# Design review: a nanobody against Immunity protein 51

The starting design is a 122-residue nanobody that lies across a mostly helical face of Immunity protein 51 from Pseudomonadota, using all three CDR loops and part of its framework.

Target sequence: MAISLFCYSSHAAEDVEGILDLLSVRHREFFAGKFLLSSVDDLEGAATCSDSISLEIALEHGMRASCFFLIYLNDKSAAGLLPKVETIIKNALGDSNVLILFNNEERR

Starting design: EVQLVESGGGLVQAGGSLRLFCAASGFSISDYTMAWLRQAPGKRREWVAMIFSDGETGYADSVKDRFTISRDNAKNTVSLQMNSLKPEDTAIYFCAALRLPDGPGAGFILHWGQGTQVTVSS

In silico complex, binder last:
Amino acid sequence: MAISLFCYSSHAAEDVEGILDLLSVRHREFFAGKFLLSSVDDLEGAATCSDSISLEIALEHGMRASCFFLIYLNDKSAAGLLPKVETIIKNALGDSNVLILFNNEERR
Amino acid sequence: EVQLVESGGGLVQAGGSLRLFCAASGFSISDYTMAWLRQAPGKRREWVAMIFSDGETGYADSVKDRFTISRDNAKNTVSLQMNSLKPEDTAIYFCAALRLPDGPGAGFILHWGQGTQVTVSS
Repeated sequence: MAISLFCYSSHAAEDVEGILDLLSVRHREFFAGKFLLSSVDDLEGAATCSDSISLEIALEHGMRASCFFLIYLNDKSAAGLLPKVETIIKNALGDSNVLILFNNEERR
Repeated sequence: EVQLVESGGGLVQAGGSLRLFCAASGFSISDYTMAWLRQAPGKRREWVAMIFSDGETGYADSVKDRFTISRDNAKNTVSLQMNSLKPEDTAIYFCAALRLPDGPGAGFILHWGQGTQVTVSS
């Protein structure tokens, strides 16, 4: 089963991209092969239909999102580390500034 | 008042070198991760190099082995040595200071400089 964390944030896309780069270096045991981080999609300006869907999903869970990104489980043997990755992201971005959905459905 | 001021940008021929400097005031960089980002015309801003408070570094693949970031906590400065410059390195380069607090869910602190132009002629 493919596993992705859909991460929505109220922070600006440029700021989140910088934080993710930092986390990739600081936590390279997770992000150098076990988990992959997507580029950050900027949702401000609502440039596409996909952006509108993303904004709507985040709003349904109580967040007016400014950006989103994905975390892919690349090494299936690392699935047990998902809670640690979720905690790393929440600590970095702030609990009230990030919404994490498992496969874009289940709030984590 | 917190400020990051970049300097050292300019025009250089392909294959040449430049050294950028970033001076911080109003805070100490000692506990911060310092970084350089760049924004080319019509492109999104991208991270190119970072240096952690303990001296560990990270680089974007596009600049790896050509660029070197360093910090001087005593002078409250960070620098970026750019060698073997290419036309695609042409961009506004920004200094940033980033701190992640130790603790659950606290979030980050991020300060930006105003940028310095680097132009690499072919």

All structures and binding effects described here are computed, with none measured in the laboratory. Numbering is sequential along each chain and follows no antibody scheme.

The target's L22 sits in the middle of the interface, surrounded by binder T33, M50, F52, L98 and L100. In CDR3, F108 rests against target H11, D15, I19 and L93, while the loop's backbone hydrogen-bonds to target N91, A92 and D95. Binder R44 and E56 form salt bridges with target E17 and R28 respectively, and framework W112 hydrogen-bonds to target D15.

Each trial changes the parent sequence, meaning the best binder design up to that point.

## 1. F52I and G103L

When F52I and G103L are applied, predicted binding weakens sharply. In the parent sequence, CDR2's F52 covers target L22, V25 and R26, while CDR3's G103 has no lasting contact. The variant cannot be placed reliably on the target. Losing the broad aromatic face or stiffening CDR3 could each be responsible, and neither change is kept.

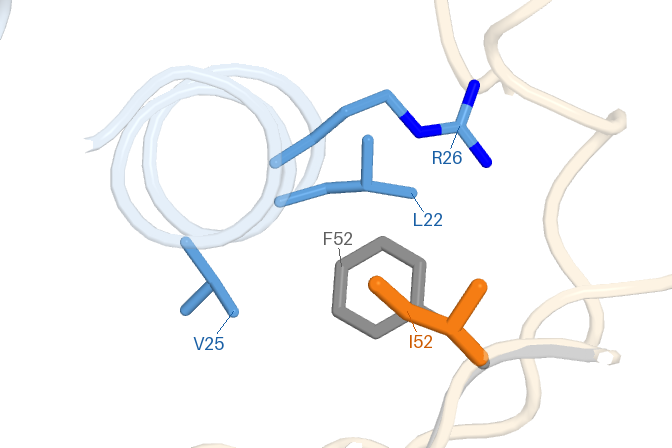
F52I overlaid on the earlier pose, with the old side chain gray, the new one orange and target L22, V25 and R26 blue. Here and below, any dashes link polar atoms that lie close in one sampled model; the text follows the consensus of the predictions, so the two can differ.

## 2. G107A

Modelled binding with G107A worsens greatly. The backbone of this CDR3 glycine hydrogen-bonds to that of target N91, and with alanine no dependable pose emerges. Glycine allows backbone shapes that other residues resist, and the loop may rely on that freedom. G107 stays.

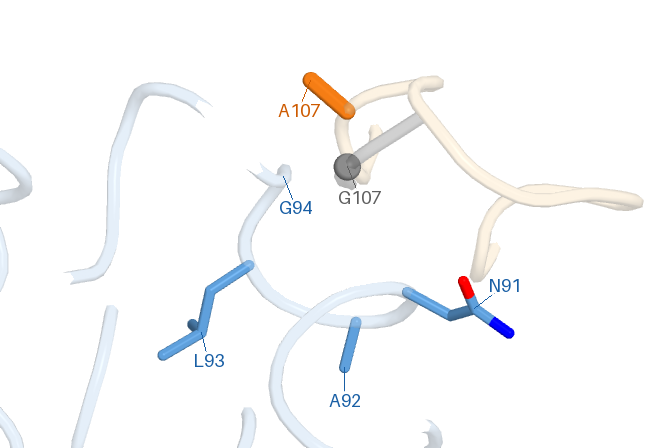
G107A beside target N91, A92, L93 and G94.

## 3. G58Y

The G58Y variant is expected to bind more strongly than the parent sequence. Glycine at this CDR2 position only grazes target V25. Tyrosine lies against both V25 and R28 of the target and hydrogen-bonds to the latter. Its ring probably helps by covering the valine and the nonpolar stem of the arginine. G58Y is carried forward.

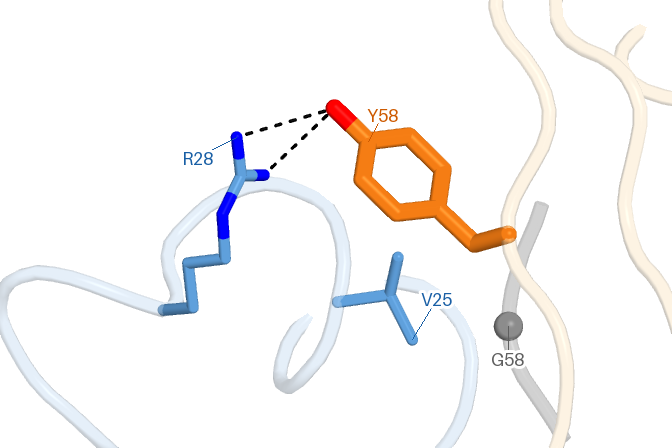
G58Y with target V25 and R28.

## 4. L98V and F108W

Introduced into the parent sequence, L98V and F108W produce a large predicted loss in binding. Binder L98 touches target I19 and L22, and binder F108 meets target H11, D15, I19 and L93. The variant has no trustworthy pose. Valine may fall short or tryptophan may be too bulky, but the effects cannot be separated. Both are dropped.

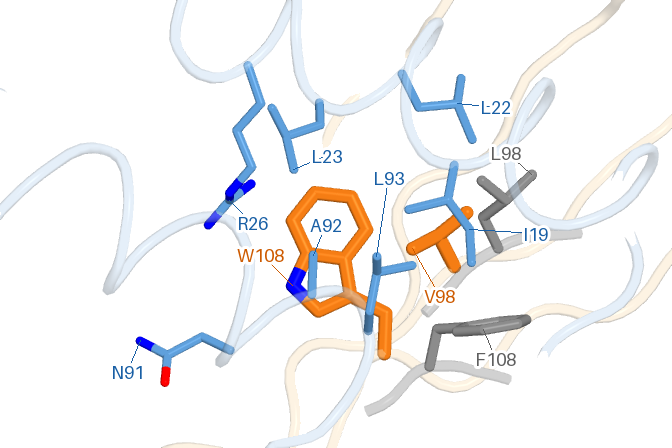
F108W and L98V near target residues including I19, L22, A92 and L93.

## 5. L110K

With L110K applied, the hold on the target is expected to weaken. The CDR3 leucine leans on target D15, and lysine keeps that contact while adding a salt bridge. Elsewhere, binder W47 and M50 lose target V25 and binder F52 loses target R26, though W47 gains target G18 and binder E56 pairs with target R28. The new charge pairs apparently do not repay the lost packing, and L110 stays.

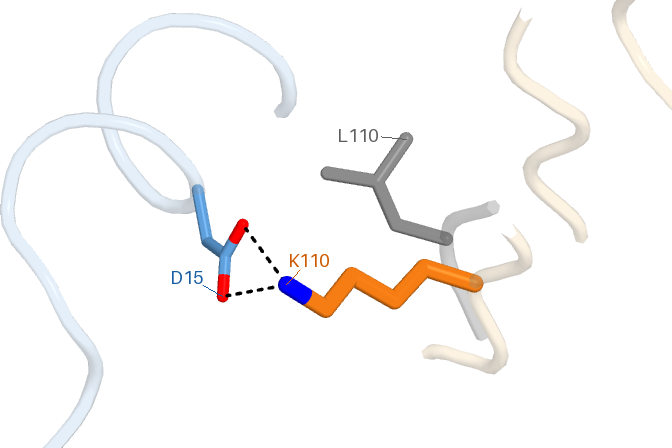
L110K next to target D15.

## 6. T33V and G105E

Predicted binding with T33V and G105E improves. In CDR1, valine touches target L22 as threonine does, but a methyl replaces the hydroxyl, which plausibly suits a leucine neighbor. In CDR3, E105 gives up the glycine's backbone hydrogen bond to target N91 and finds no steady partner.

Other CDR3 contacts shift too: L100 gains target I19 and L23, P101 gains target A92, L98 leaves target I19, and G107 and F108 lose their backbone bonds to the target. This trial alone cannot assign the gain to either change. Both are carried forward.

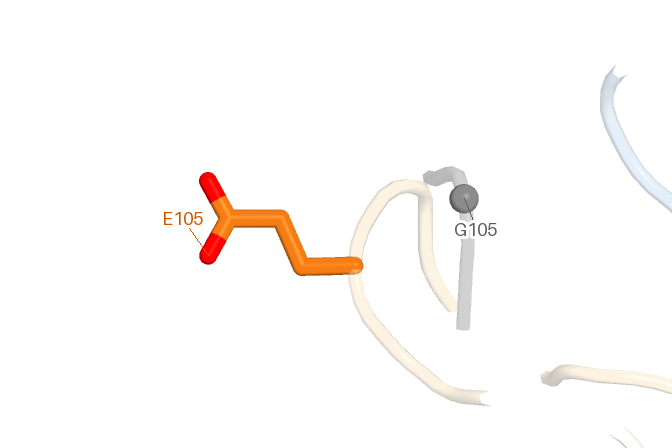
G105E, with the old binder laid onto the new pose and no target residue close enough to draw.

## 7. E105G

The E105G variant is predicted to bind about as well as the parent sequence. The restored glycine brushes target G94 and D95, and binder F108 regains its backbone bond to target A92, while packing against target S39, L23 and A92 is reduced. Since undoing G105E costs little, the previous gain most likely comes from T33V. The parent sequence keeps E105.

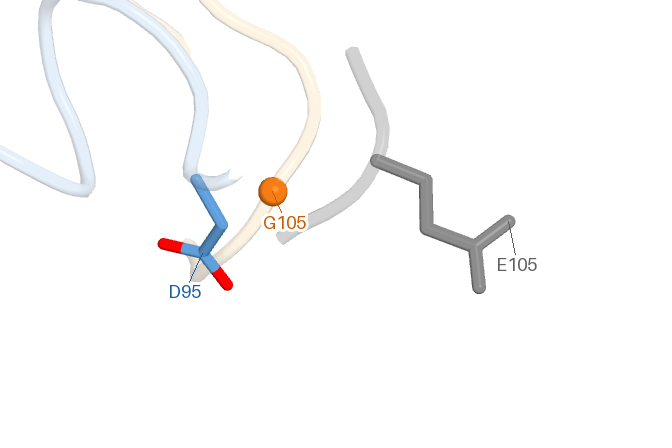
E105G near target D95.

## 8. F108H

Placed in the parent sequence, F108H produces a steep drop in computed binding. Phenylalanine fits among target H11, D15, I19 and L93, whereas the histidine variant settles into no convincing pose. A smaller, more polar ring is probably a poor partner for the isoleucine and leucine there. F108 is retained.

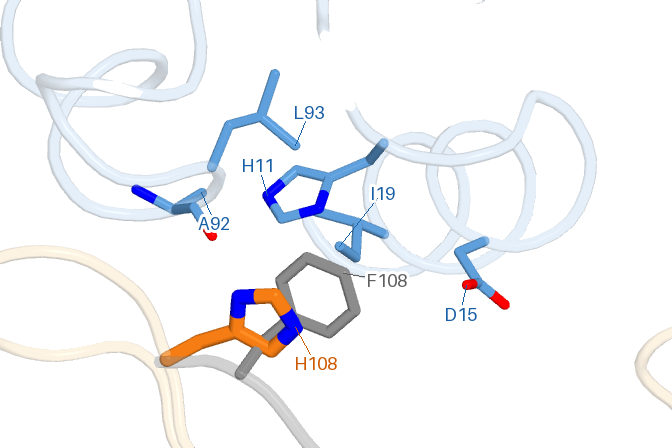
F108H among target H11, D15, I19, A92 and L93.

## 9. V33N and L100I

When V33N and L100I are applied, modelled binding weakens severely. Binder V33 touches target L22, and binder L100 spans target I19, L22, L23, R26 and A92. The variant's placement is too uncertain to show new contacts. An amide beside the target's leucine could be costly, as could isoleucine's branching near the backbone. Neither change is adopted.

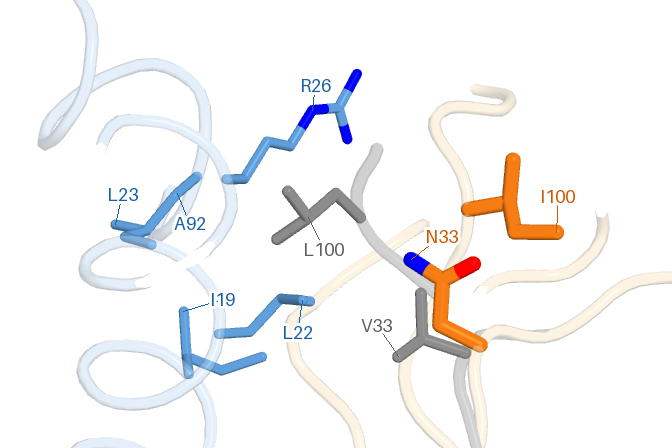
L100I and V33N overlaid on the earlier pose, with target I19, L22, L23, R26 and A92.

## 10. L100F and L110I

Computed binding with L100F and L110I holds about level. Binder F100 reaches the same target residues as leucine, and I110 still rests on target D15. Binder L98 regains target I19, while P101 loses target A92. Both changed positions seem to accept these hydrophobic substitutes without a net benefit, and the parent sequence stands.

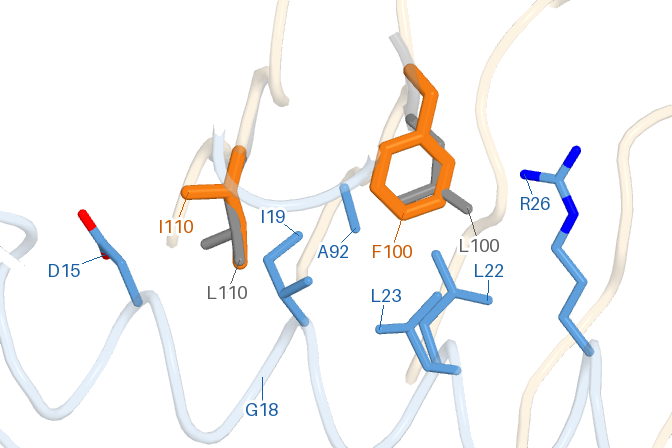
L100F and L110I with target residues including D15, I19, L22 and A92.

## 11. S28T

The S28T variant is expected to bind on par with the parent sequence. Neither serine nor threonine at this CDR1 position makes a lasting contact with the target, so the extra methyl presumably has nothing to engage. The binder keeps S28.

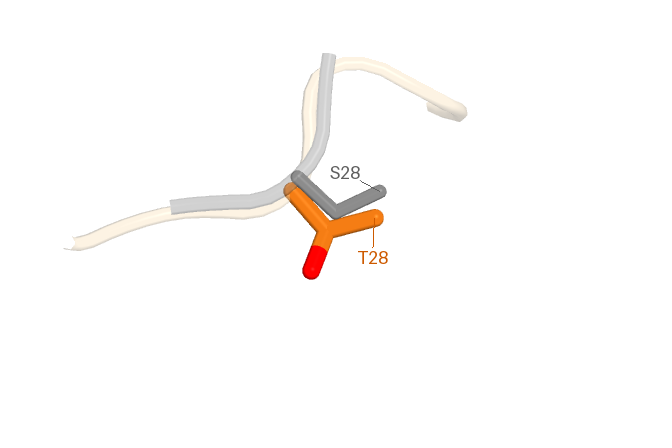
S28T, with no target residue near enough to show.

## 12. M50N

Introduced alone, M50N produces a large loss in predicted binding. The CDR2 methionine stretches across target D21, L22 and V25, and with asparagine no reliable complex appears. A short polar side chain probably cannot replace a long, flexible one on this largely nonpolar patch. M50 stays.

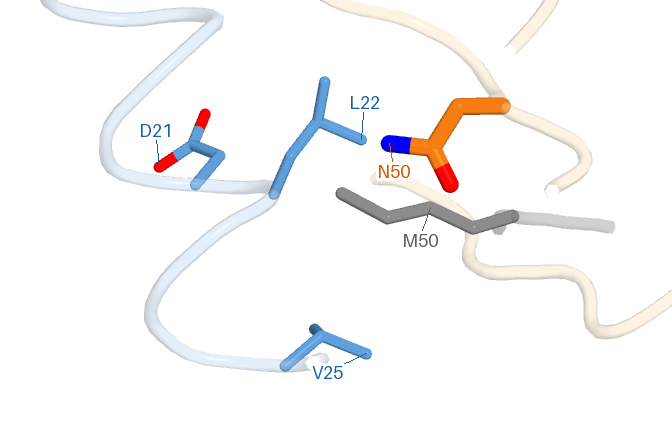
M50N facing target D21, L22 and V25.

## 13. L100F and F108Y

When L100F and F108Y are applied, binding is expected to weaken greatly. Binder Y108 keeps the phenylalanine's neighbors and adds hydrogen bonds to target H11 and D15. Binder F100 holds target I19, L22 and A92 but loses L23 and R26, and binder R44 and P101 also lose packing.

L100F is tolerated alongside L110I in trial 10, so the cost of burying tyrosine's hydroxyl is a possible explanation, although neither change is tested alone. Both are set aside.

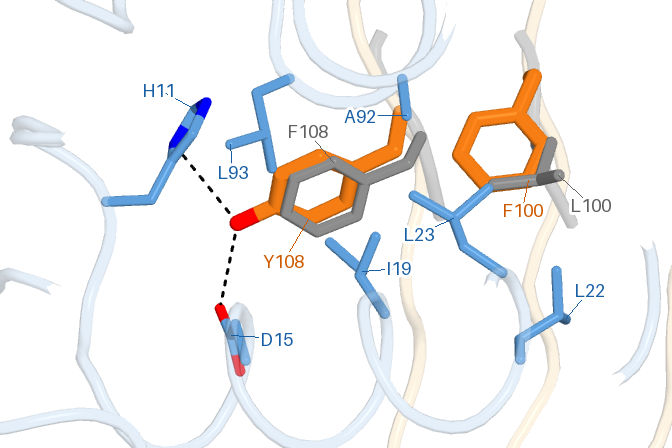
F108Y and L100F with target residues including H11, D15, I19 and L22.

## 14. P104D

Predicted binding with P104D is essentially unchanged. This CDR3 position has no steady target partner as either proline or aspartate, which may be why the added charge is tolerated. Binder L100 slips off target L23 at no evident cost. The change is not carried forward.

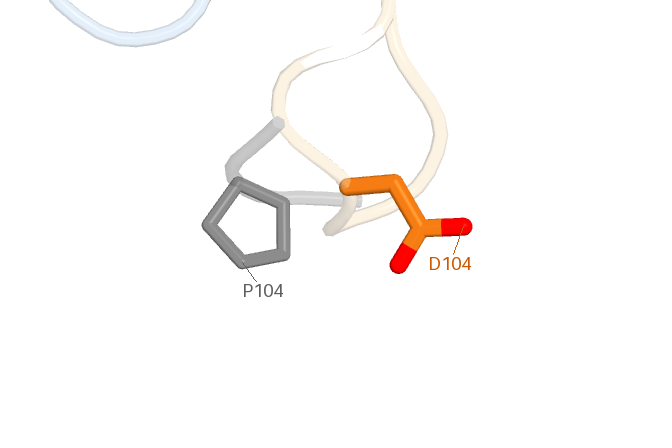
P104D, with no target residue within drawing range.

## 15. P101L

The P101L variant is predicted to bind more strongly than the parent sequence. The CDR3 proline touches target A92, whereas leucine makes no persistent contact, and binder L100 also loses target L23. The contacts do not explain the gain, though releasing proline's backbone constraint might help the loop. P101L joins the parent sequence.

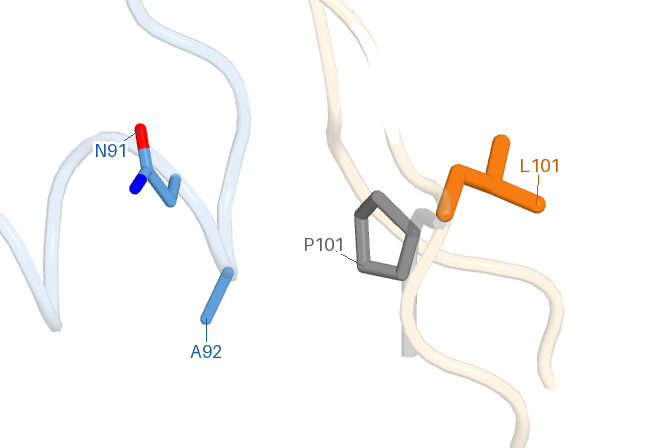
P101L near target N91 and A92.

## 16. Y58L and F108T

Together, Y58L and F108T produce a major loss in modelled binding. They remove the ring that covers target V25 and R28 and the ring that meets target H11, D15, I19 and L93, leaving no credible pose. The result agrees with the sensitivity seen for F108H, but Y58L may contribute as well. Both aromatic residues are retained.

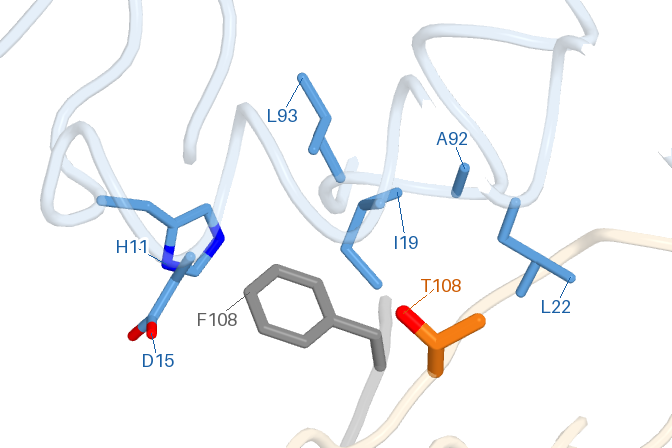
F108T overlaid on the earlier pose, with target residues including H11, D15, I19 and L93.

## 17. F108D

When F108D is applied, computed binding weakens drastically. The phenylalanine's packing is removed and the variant cannot be positioned with confidence. In the parent pose, aspartate would put a negative charge beside the target's hydrophobic I19 and L93 and its acidic D15, likely a poor match on both counts. F108 stays.

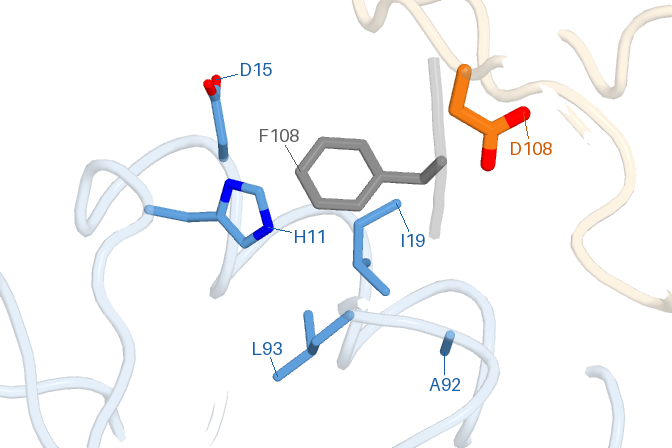
F108D overlaid on the earlier pose, with target H11, D15, I19, A92 and L93.

## 18. L98I and G107F

Predicted binding with L98I and G107F worsens. Binder I98 still touches target L22. Where G107 skims target N91 through G94, phenylalanine rests on G94, and binder L100 loses target R26. A disturbed CDR3 backbone would fit G107A too, but this variant keeps a pose, so bulk alone is an unlikely explanation. The parent sequence also differs here, and L98I may play a part. Neither change is kept.

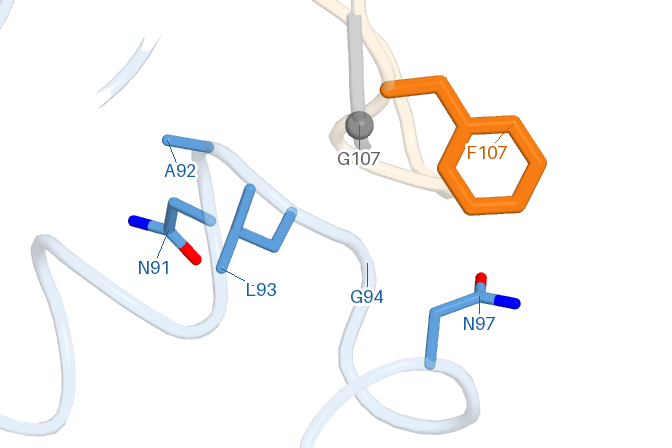
G107F beside target N91, A92, L93, G94 and N97.

## The final design and what the target wants

The best design is the one from trial 15, carrying T33V, G58Y, P101L and G105E. Its predicted binding is far better than that of the starting design, and its interface is modelled with confidence.

Final design: EVQLVESGGGLVQAGGSLRLFCAASGFSISDYVMAWLRQAPGKRREWVAMIFSDGETYYADSVKDRFTISRDNAKNTVSLQMNSLKPEDTAIYFCAALRLLDGPEAGFILHWGQGTQVTVSS

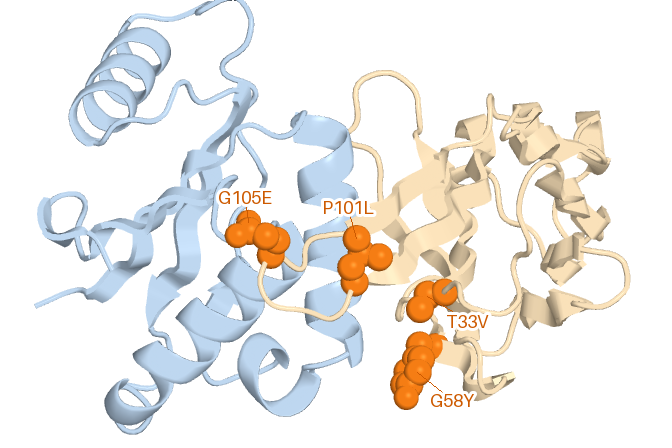
The final complex, with the target pale blue, the binder pale orange and side chains that differ from the start as orange spheres.

The predictions favor hydrophobic cover over target I19, L22 and V25. Binder V33, M50, F52, L98 and L100 surround L22, and Y58 extends the cover over target V25 and R28. Valine appears preferable to threonine at binder position 33, and position 50 favors long, nonpolar methionine over asparagine. The framework supplies the polar contacts, with R44 and R45 pairing with target E17 and E14, and W112 hydrogen-bonding to target D15.

In CDR3, the predictions favor phenylalanine at 108, since every variant that replaces it, alone or with another change, fares far worse. They also favor glycine at 107, leucine over proline at 101, and hydrophobic residues at 100 and 110. Binder positions 28, 104 and 105 tolerate the substitutions tried. The main thing to avoid is trading nonpolar packing for polar or charged groups, which lowers predicted binding here even in variants that gain a hydrogen bond or salt bridge.